Reading substitutions in a nanobody against a bacterial cupin protein

The target is a bacterial (S)-ureidoglycine aminohydrolase cupin domain-containing protein.

Target sequence: MQEQNLLLANHCLAAASLALDYHDLPAAQTIAGQPRVGTALLGSLGGCNIGVWEMSPSISTDVESDEFFIVLFGDATVSFADGSPELQLSAGSVGHLRAGTATTWTVRQTLRKVYIA

Starting nanobody, numbered sequentially along its chain: QVQLVESGGGSVQAGGSLRLSCAASGSTSSIRVLGWFRQAPGKEREGVAALDLKYGTEYYADSVKGRFTVSLDNAKNTVYLQMNSLKPEDTALYYCAAFARNKGGRSTILLYRYWGQGTQVTVSA

In silico complex, binder last:
């Protein structure tokens, strides 16, 4: 077993308060502040990974992979290179990111989401 | 299209203060973020402090929170970094940076990055 699933079958956990593994984004992705990303893999189902992701207040860039997400808390805007309208994210937002899309994440309050990718 | 000129670096003893200035000129109307990065010898460049001009949000690295303050004089197109309670680990080359969108384009992604030449800050024990 190379990876550990935090959420066993027929169990639940409180995703909003879950302890995460943190790392800083590299300087090449950083526009403002010190973007610190927390992650935890919850498990896999149907070929998808389900996990928790969090980012501290900052502005950063990324190239996205295919994912759906549900925002647990926070305040952020996602901007897209392809001209798509910006996403305004807050608790309860459900979003879809297409693989290969270049983005800017403007995080004003720590944003935590559950993702399916 | 954007030029950034830093000033205000120098040598101080630990506990001292310095104020860095960065004058922005050229095509400045598309600038969204103005701020400061630093690089110590043998280390990766890191973000220090920045101001988001659209939302007014100030951002700081954890290591400088409570000690450094970023501010803007809009009339002079000048961003400042007030550095108080300086420590030897703050010794670095400090760069002004500006991040901008393509003016006239539909995208709001911050594609354009502009850097100053850097100003040295040295903090002795």
């Amino acid at each position: 077993m190379q990876e550990q699933n935090l959420l066993l079958a027929n169990h639940c956990l409180a995703a909003a308060s879950l302890a995460l593994d943190y790392h800083d984004l590299p300087a090449a992705q950083t526009i403002a502040g010190q973007p610190r990303v927390g992650t935890a893999l919850l498990g896999s189902l149907g070929g998808c990974n389900i996990g928790v992701w969090e980012m501290s207040p900052s502005i950063s860039t990324d190239v996205e992979s295919d994912e759906f997400f549900i925002v647990l808390f926070g305040d952020a805007t996602v901007s897209f290179a392809d001209g798509s309208p910006e996403l305004q994210l807050s608790a309860g937002s459900v979003g879809h990111l297409r693989a290969g899309t270049a983005t800017t994440w403007t995080v004003r309050q720590t944003l935590r989401k559950v993702y399916i990718a | 299209q954007v030029q950034l000129v830093e000033s205000g670096g120098g040598s101080v003893q630990a506990g001292g203060s310095l104020r860095l200035s960065c004058a922005a000129s050229g095509s400045t109307s598309s600038i969204r973020v103005l701020g400061w990065f630093r690089q110590a010898p043998g280390k990766e460049r890191e973000g220090v402090a920045a101001l988001d001009l659209k939302y007014g949000t100030e951002y700081y690295a954890d290591s400088v929170k409570g000690r450094f303050t970023v501010s803007l004089d809009n009339a002079k197109n000048t961003v400042y970094l007030q550095m108080n309670s300086l420590k030897p680990e703050d010794t670095a080359l400090y760069y002004c940076a500006a991040f901008a969108r393509n003016k006239g384009g539909r995208s709001t992604i911050l594609l354009y990055r502009y850097w100053g030449q850097g100003t040295q800050v040295t903090v002795s024990a």

All structures and binding effects described here are predicted by computer, not measured in a laboratory.

Problem. In the binder's CDR2, K54 forms a salt bridge with target E86, and Y55 rests against target T106 and R108. Gain, loss or no change from K54->S with Y55->F?

Solution. Essentially no change is predicted, so the starting design remains the parent. Neither new residue holds a steady contact, which suggests that the old interactions contribute little.

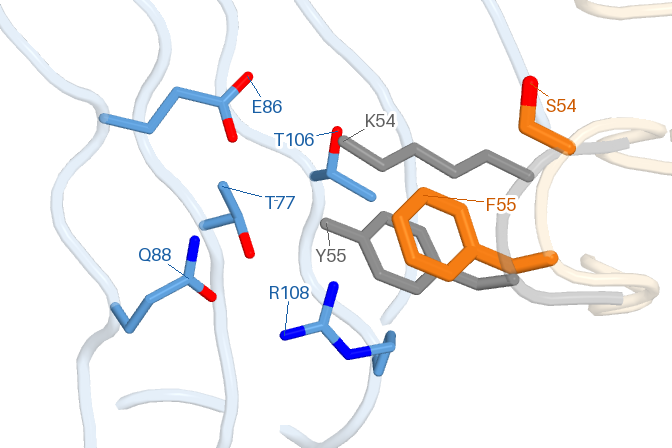
K54->S and Y55->F near target E86, T106 and R108, with old side chains gray, new ones orange and target residues blue. In every panel, a dashed line is a polar contact in that particular model; the text follows the consensus of the predictions, so the two can differ.

Problem. Binder T57 in CDR2 grazes target R108, while I109 in CDR3 lies against target F80, A81, A102 and T103. Do T57->H and I109->D make a weaker binder?

Solution. Not weaker; stronger, in fact, by prediction, and this mutant becomes the parent. H57 leans on target R108, while D109 has no steady partner. The contacts do not explain why giving up the isoleucine's packing is tolerated.

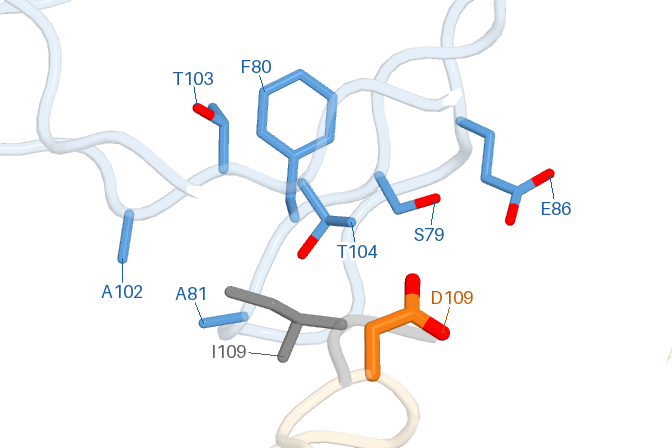
I109->D beside target F80, A81, A102 and T103.

Problem. Binder H57 now leans on target R108, and L111 in CDR3 only brushes target I31. Does H57->T with L111->W improve binding, or is it a liability?

Solution. It improves predicted binding, and both substitutions are carried forward. The restored T57 again only grazes R108, but W111 packs against target I31 and T104 and hydrogen bonds to T104. Tryptophan offers both a broad ring and a donor NH, a plausible source of the gain, though it is not tested alone.

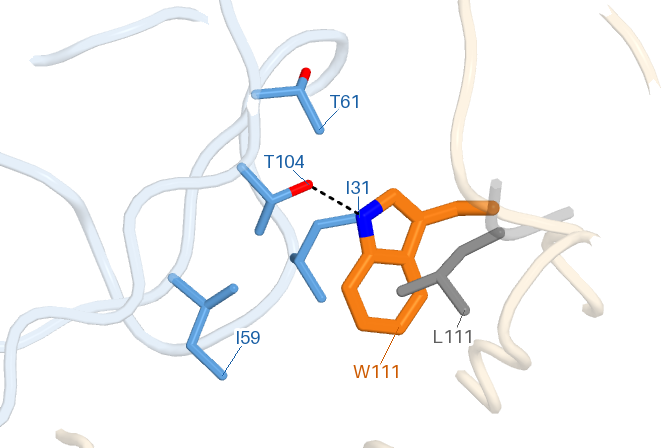
L111->W beside target I31 and T104.

Problem. Binder D52 in CDR2 contacts target I59. In CDR3, F99 sits on target I31, and R113 skims target A28, I31 and T61. Gain, loss or no change from D52->W, F99->M and R113->T?

Solution. A large predicted loss, and the parent stays. The mutant cannot be placed reliably on the target. Crowding by tryptophan or removal of the ring at 99 could be responsible.

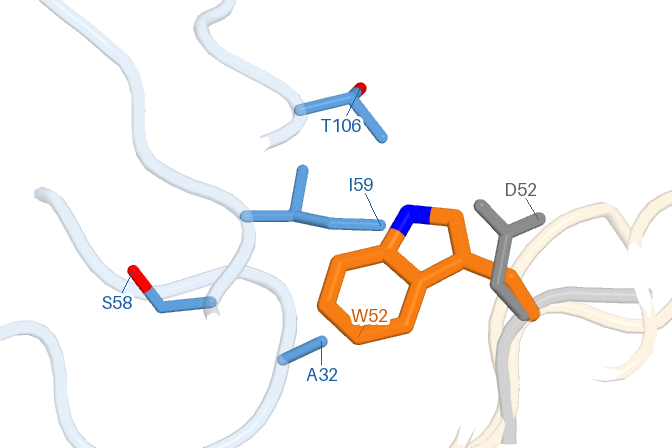
D52->W laid onto the parent's pose, near target A32, S58 and I59.

Problem. Binder L34 in CDR1 has no steady target contact, T108 in CDR3 grazes target A102, and W111 engages target I31 and T104. Would L34->F, T108->L and W111->L weaken binding?

Solution. Yes, predicted binding is much weaker, and the mutant is dropped. L111 touches target I31 and T61, but its side chain cannot hydrogen bond to T104. F34 finds no partner, L108 only brushes target A27 and T30, and binder framework residues F37 and R45 lose their hold on that patch. Losing the tryptophan is probably part of the cost.

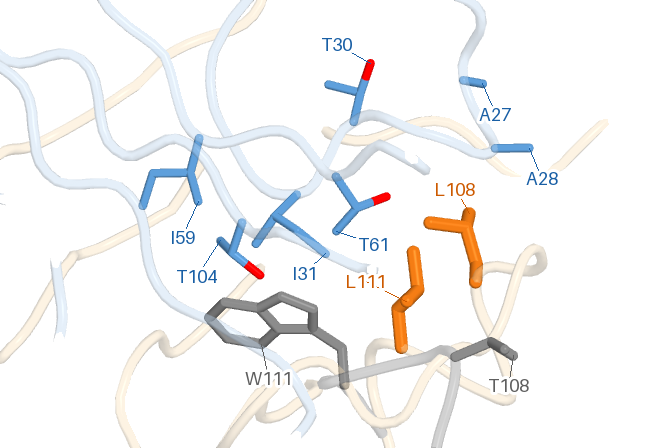
W111->L and T108->L with target A27, T30, I31, T61 and T104.

Problem. Binder Y59 in CDR2 spreads across target A32, P57, S58 and I59, while F99 covers target I31. Does Y59->D with F99->E improve binding, or is it a liability?

Solution. It is a severe predicted liability, so the parent stands. No dependable pose emerges. Carboxylates are costly to strip of water, and likely make poor replacements for rings on this largely nonpolar surface.

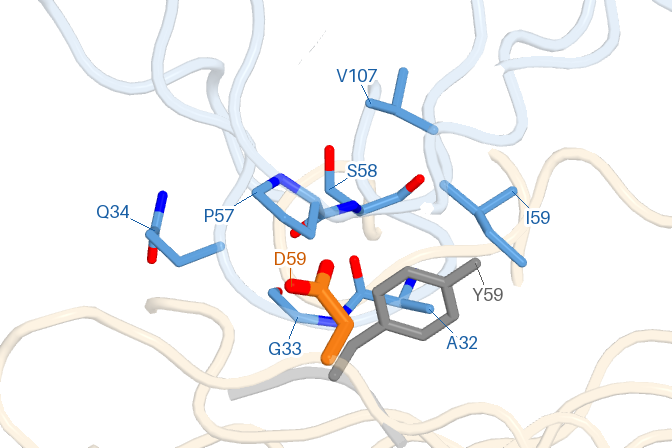
Y59->D laid onto the parent's pose, near target A32, P57, S58 and I59.

Problem. Binder V33 in CDR1 nestles against target I31 and A32, D52 meets target I59, and F99 meets target I31. Gain, loss or no change from V33->W, D52->N and F99->Y?

Solution. A large loss is predicted, and none of the three is kept. The mutant's placement is uncertain. Tryptophan may be too big for the valine's space, although the two subtler substitutions could also matter.

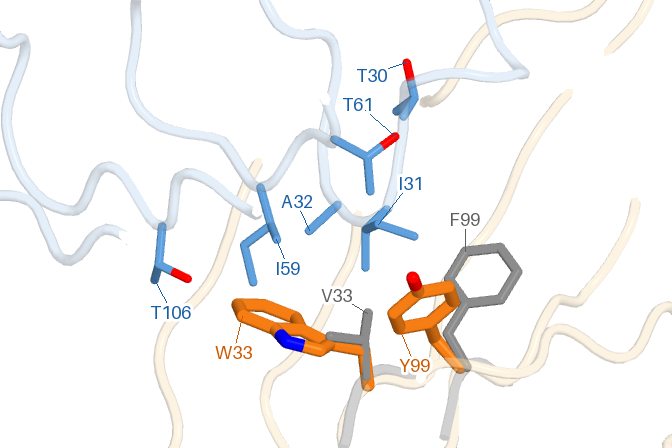
V33->W and F99->Y laid onto the parent's pose, around target I31 and A32.

Problem. Binder T108 lightly touches target A102, and L110 in CDR3 lies across target S79, F80, A81 and T104. Is the binder weaker with T108->I and L110->I?

Solution. Not weaker, just about equivalent in the prediction, so the parent is retained. I110 has no steady contact, but I108 packs against target A81. Binder R101 gains hydrogen bonds to target S79 and T104, and binder D109 pairs backbone to backbone with A81. These additions may offset the lost packing.

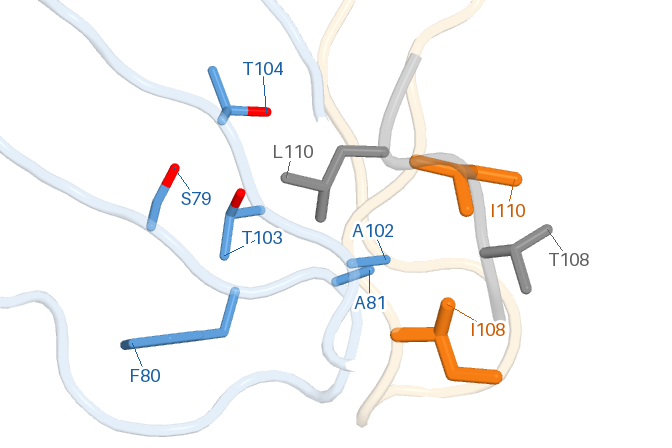
L110->I and T108->I near target S79, F80, A81 and T104.

Problem. Binder V33 and F99 both touch target I31, with V33 also reaching A32, while binder L110 covers target S79 to A81 and T104. Do V33->A, F99->L and L110->Y improve binding, or are they a liability?

Solution. They are a major liability in the model and are discarded. With no trustworthy pose to inspect, one inference is that two smaller side chains leave target I31 poorly covered. The bulkier Y110 may also interfere.

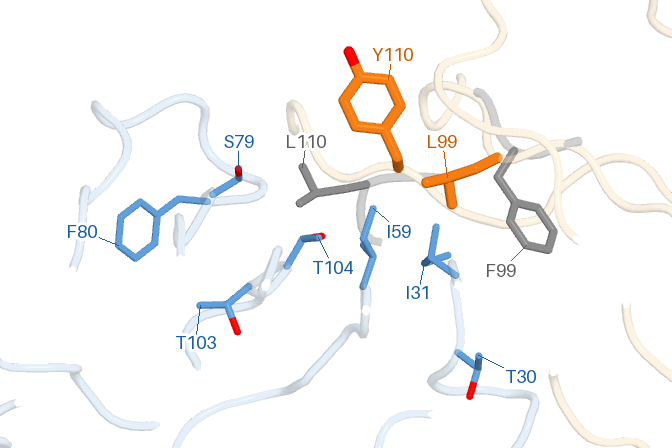
L110->Y and F99->L laid onto the parent's pose, near target I31, F80 and T104.

Problem. Binder V33 contacts target I31 and A32, and A50 in CDR2 also sits against A32. Gain, loss or no change from V33->S with A50->Q?

Solution. A large computed loss, leaving the parent in place. Both new side chains hydrogen bond to the backbone of target I31, and Q50 also bonds to that of G33. A few contacts appear elsewhere, but binder F37 and R45 lose the target's A27 and T30 patch. The new bonds apparently fail to repay the burial of polar groups and the lost framework packing.

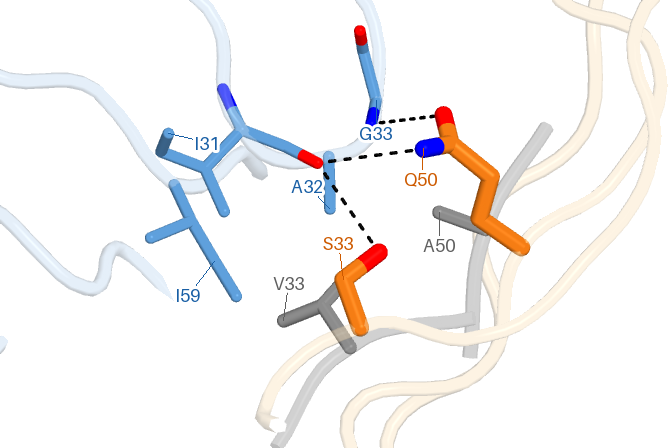
V33->S and A50->Q beside target I31, A32 and G33.

Problem. Binder F99 rests on target I31, and S107 in CDR3 skims target A81. Might F99->R with S107->E make a weaker binder?

Solution. Yes, a far weaker one by prediction, and it is set aside. R99 still touches I31 and adds a hydrogen bond to target T104, while E107 only skims A81. However, the pose shifts, separating binder V33 from I31 and binder F37 from target A27 and T30. A flexible, charged chain probably seats the binder less well than a ring.

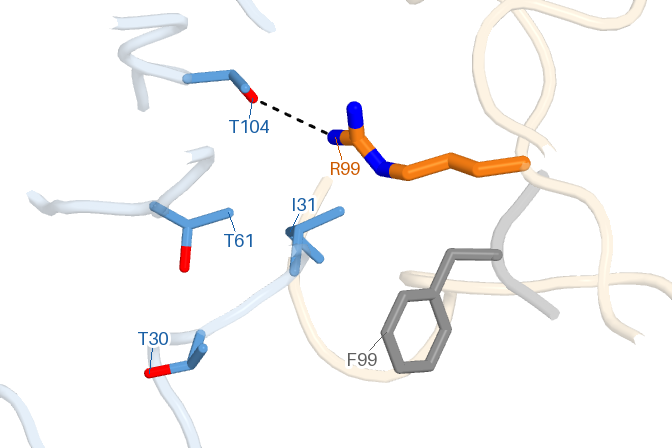
F99->R with target T30, I31, T61 and T104.

Problem. In the binder's CDR3, A100 and Y112 have no steady target contacts, while L110 touches target S79, F80, A81 and T104. Do A100->S, L110->I and Y112->D improve binding, or are they a liability?

Solution. They improve predicted binding, and this mutant is the new parent. I110 contacts only A81, and S100 and D112 find no steady partners. Binder K54 also loses its salt bridge to target E86, and binder Y55 leaves target T106. The contacts do not explain the gain; an effect on loop shape is one possibility.

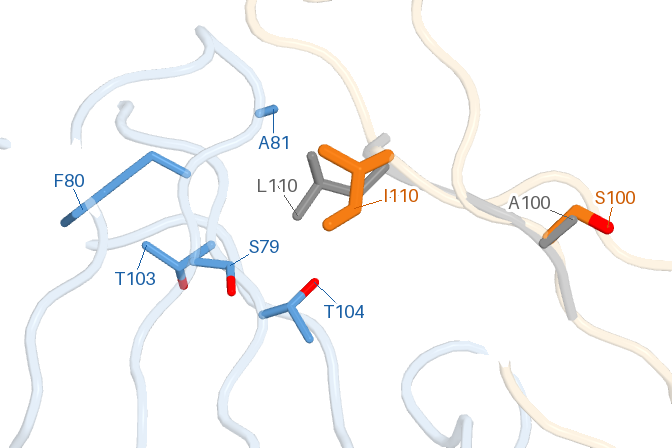
L110->I and A100->S with target S79, F80, A81 and T104.

Problem. Binder V33 still fits against target I31 and A32, and binder D52 against target I59. Gain, loss or no change from V33->F with D52->T?

Solution. A large loss is predicted, so the parent is unchanged. No convincing complex is modelled. Position 33 may lack room for an aromatic ring, but its effect cannot be separated from that of losing D52.

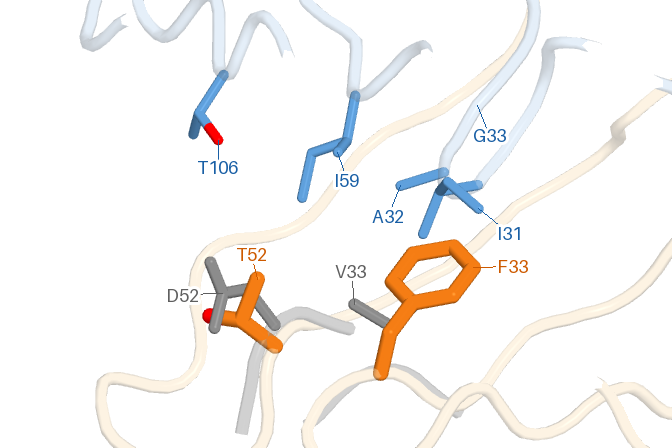
V33->F and D52->T laid onto the parent's pose, near target I31, A32 and I59.

Problem. Binder G105 in CDR3 has no steady contact, whereas W111 packs against target I31 and T104 and hydrogen bonds to the latter. Do G105->R and W111->L weaken the binder?

Solution. Yes, it is predicted to be weaker, and neither is kept. R105 finds no partner, and L111 retains only I31. Binder R32, K54 and Y55 regain contacts with target T106 or E86, evidently without making up the difference. This again suggests that tryptophan's reach to T104 matters, though replacing a loop glycine may have its own cost.

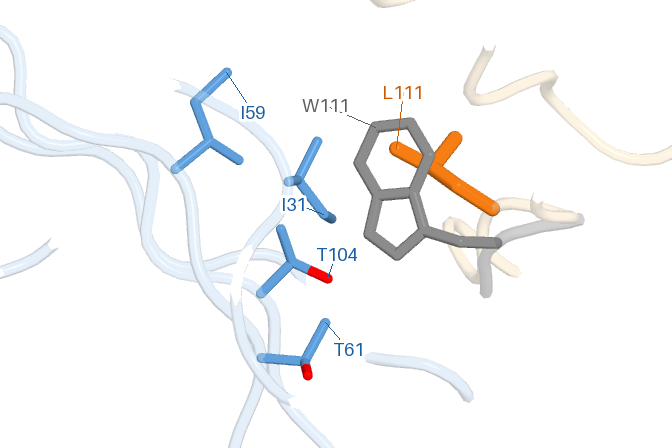
W111->L beside target I31 and T104.

Problem. Binder V33 touches target I31 and A32, Y59 spans target A32 and P57 to I59, and D109 grazes target T61 and A81. Do V33->L, Y59->F and D109->H improve binding, or are they a liability?

Solution. They are a serious predicted liability, and the parent remains. The pose is too uncertain to supply contacts. Two of the substitutions look conservative, so valine's exact shape or tyrosine's hydroxyl may matter, or the cost may lie with H109.

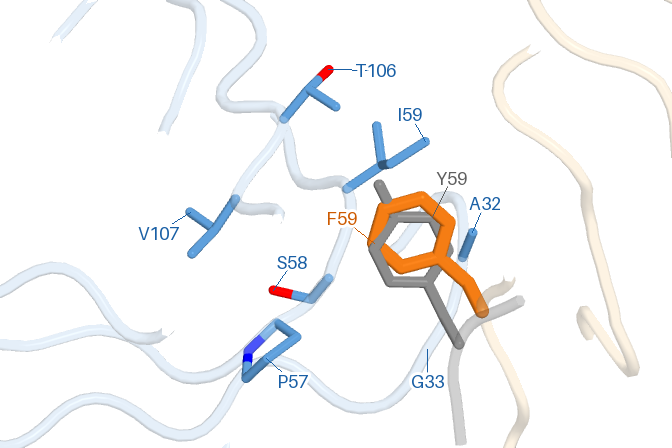
Y59->F near target A32, P57, S58 and I59.

Problem. Binder Y59 covers target A32, P57, S58 and I59, and R101 in CDR3 just reaches target E86. Gain, loss or no change from Y59->S with R101->G?

Solution. A predicted loss, so the mutant is not kept. S59 holds only A32 and G101 has no steady contact, although binder R32, K54 and Y55 again recover contacts with target T106 or E86. Serine is probably too small to cover the tyrosine's patch, and glycine may loosen CDR3.

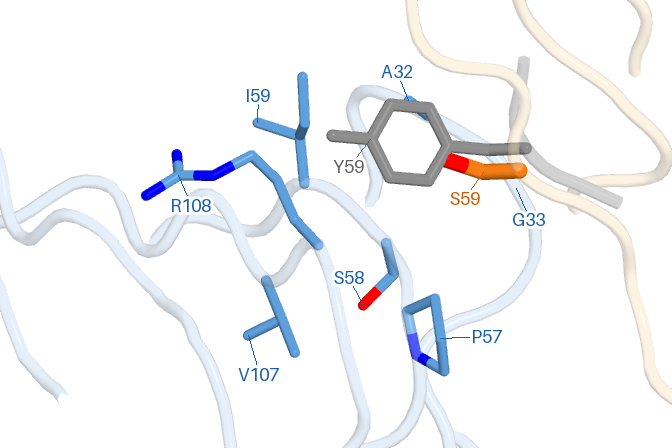
Y59->S near target A32, P57, S58 and I59.

The best design overall carries A100->S, I109->D, L110->I, L111->W and Y112->D. It is predicted to bind far better than the starting nanobody, with a confidently modelled interface.

Final sequence: QVQLVESGGGSVQAGGSLRLSCAASGSTSSIRVLGWFRQAPGKEREGVAALDLKYGTEYYADSVKGRFTVSLDNAKNTVYLQMNSLKPEDTALYYCAAFSRNKGGRSTDIWDRYWGQGTQVTVSA

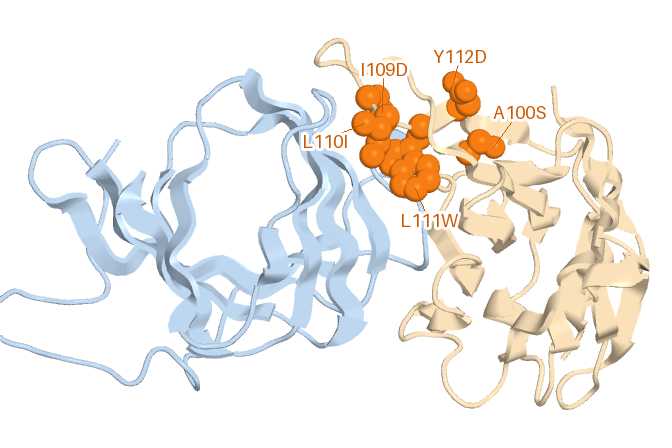
The whole final complex, with the target pale blue, the binder pale orange and side chains that differ from the start as orange spheres.

The predictions favor a binder that fits closely around target I31 and A32 with mostly nonpolar side chains: a compact valine at 33, a small alanine at 50, a phenylalanine at 99, and a tryptophan at 111 that also hydrogen bonds to target T104. Next to these, they favor keeping binder Y59 across target A32 and P57 to I59, and binder D52 against I59. Because the substitutions come in groups, each preference is an inference.

The framework takes part in the modelled interface too. Binder F37 and R45 cover the target's A27 and T30 patch, binder E46 and A61 meet target Q34, and binder D62 forms a salt bridge with target R36. Binder positions 54, 55 and 108 to 110 appear more forgiving, since they can lose or exchange contacts without a predicted penalty.

The predictions argue against resizing binder position 33, placing polar or charged side chains against target I31 and A32, and giving up the rings at binder 59, 99 and 111. They favor preserving this packing, along with the framework's hold, over adding hydrogen bonds at its expense.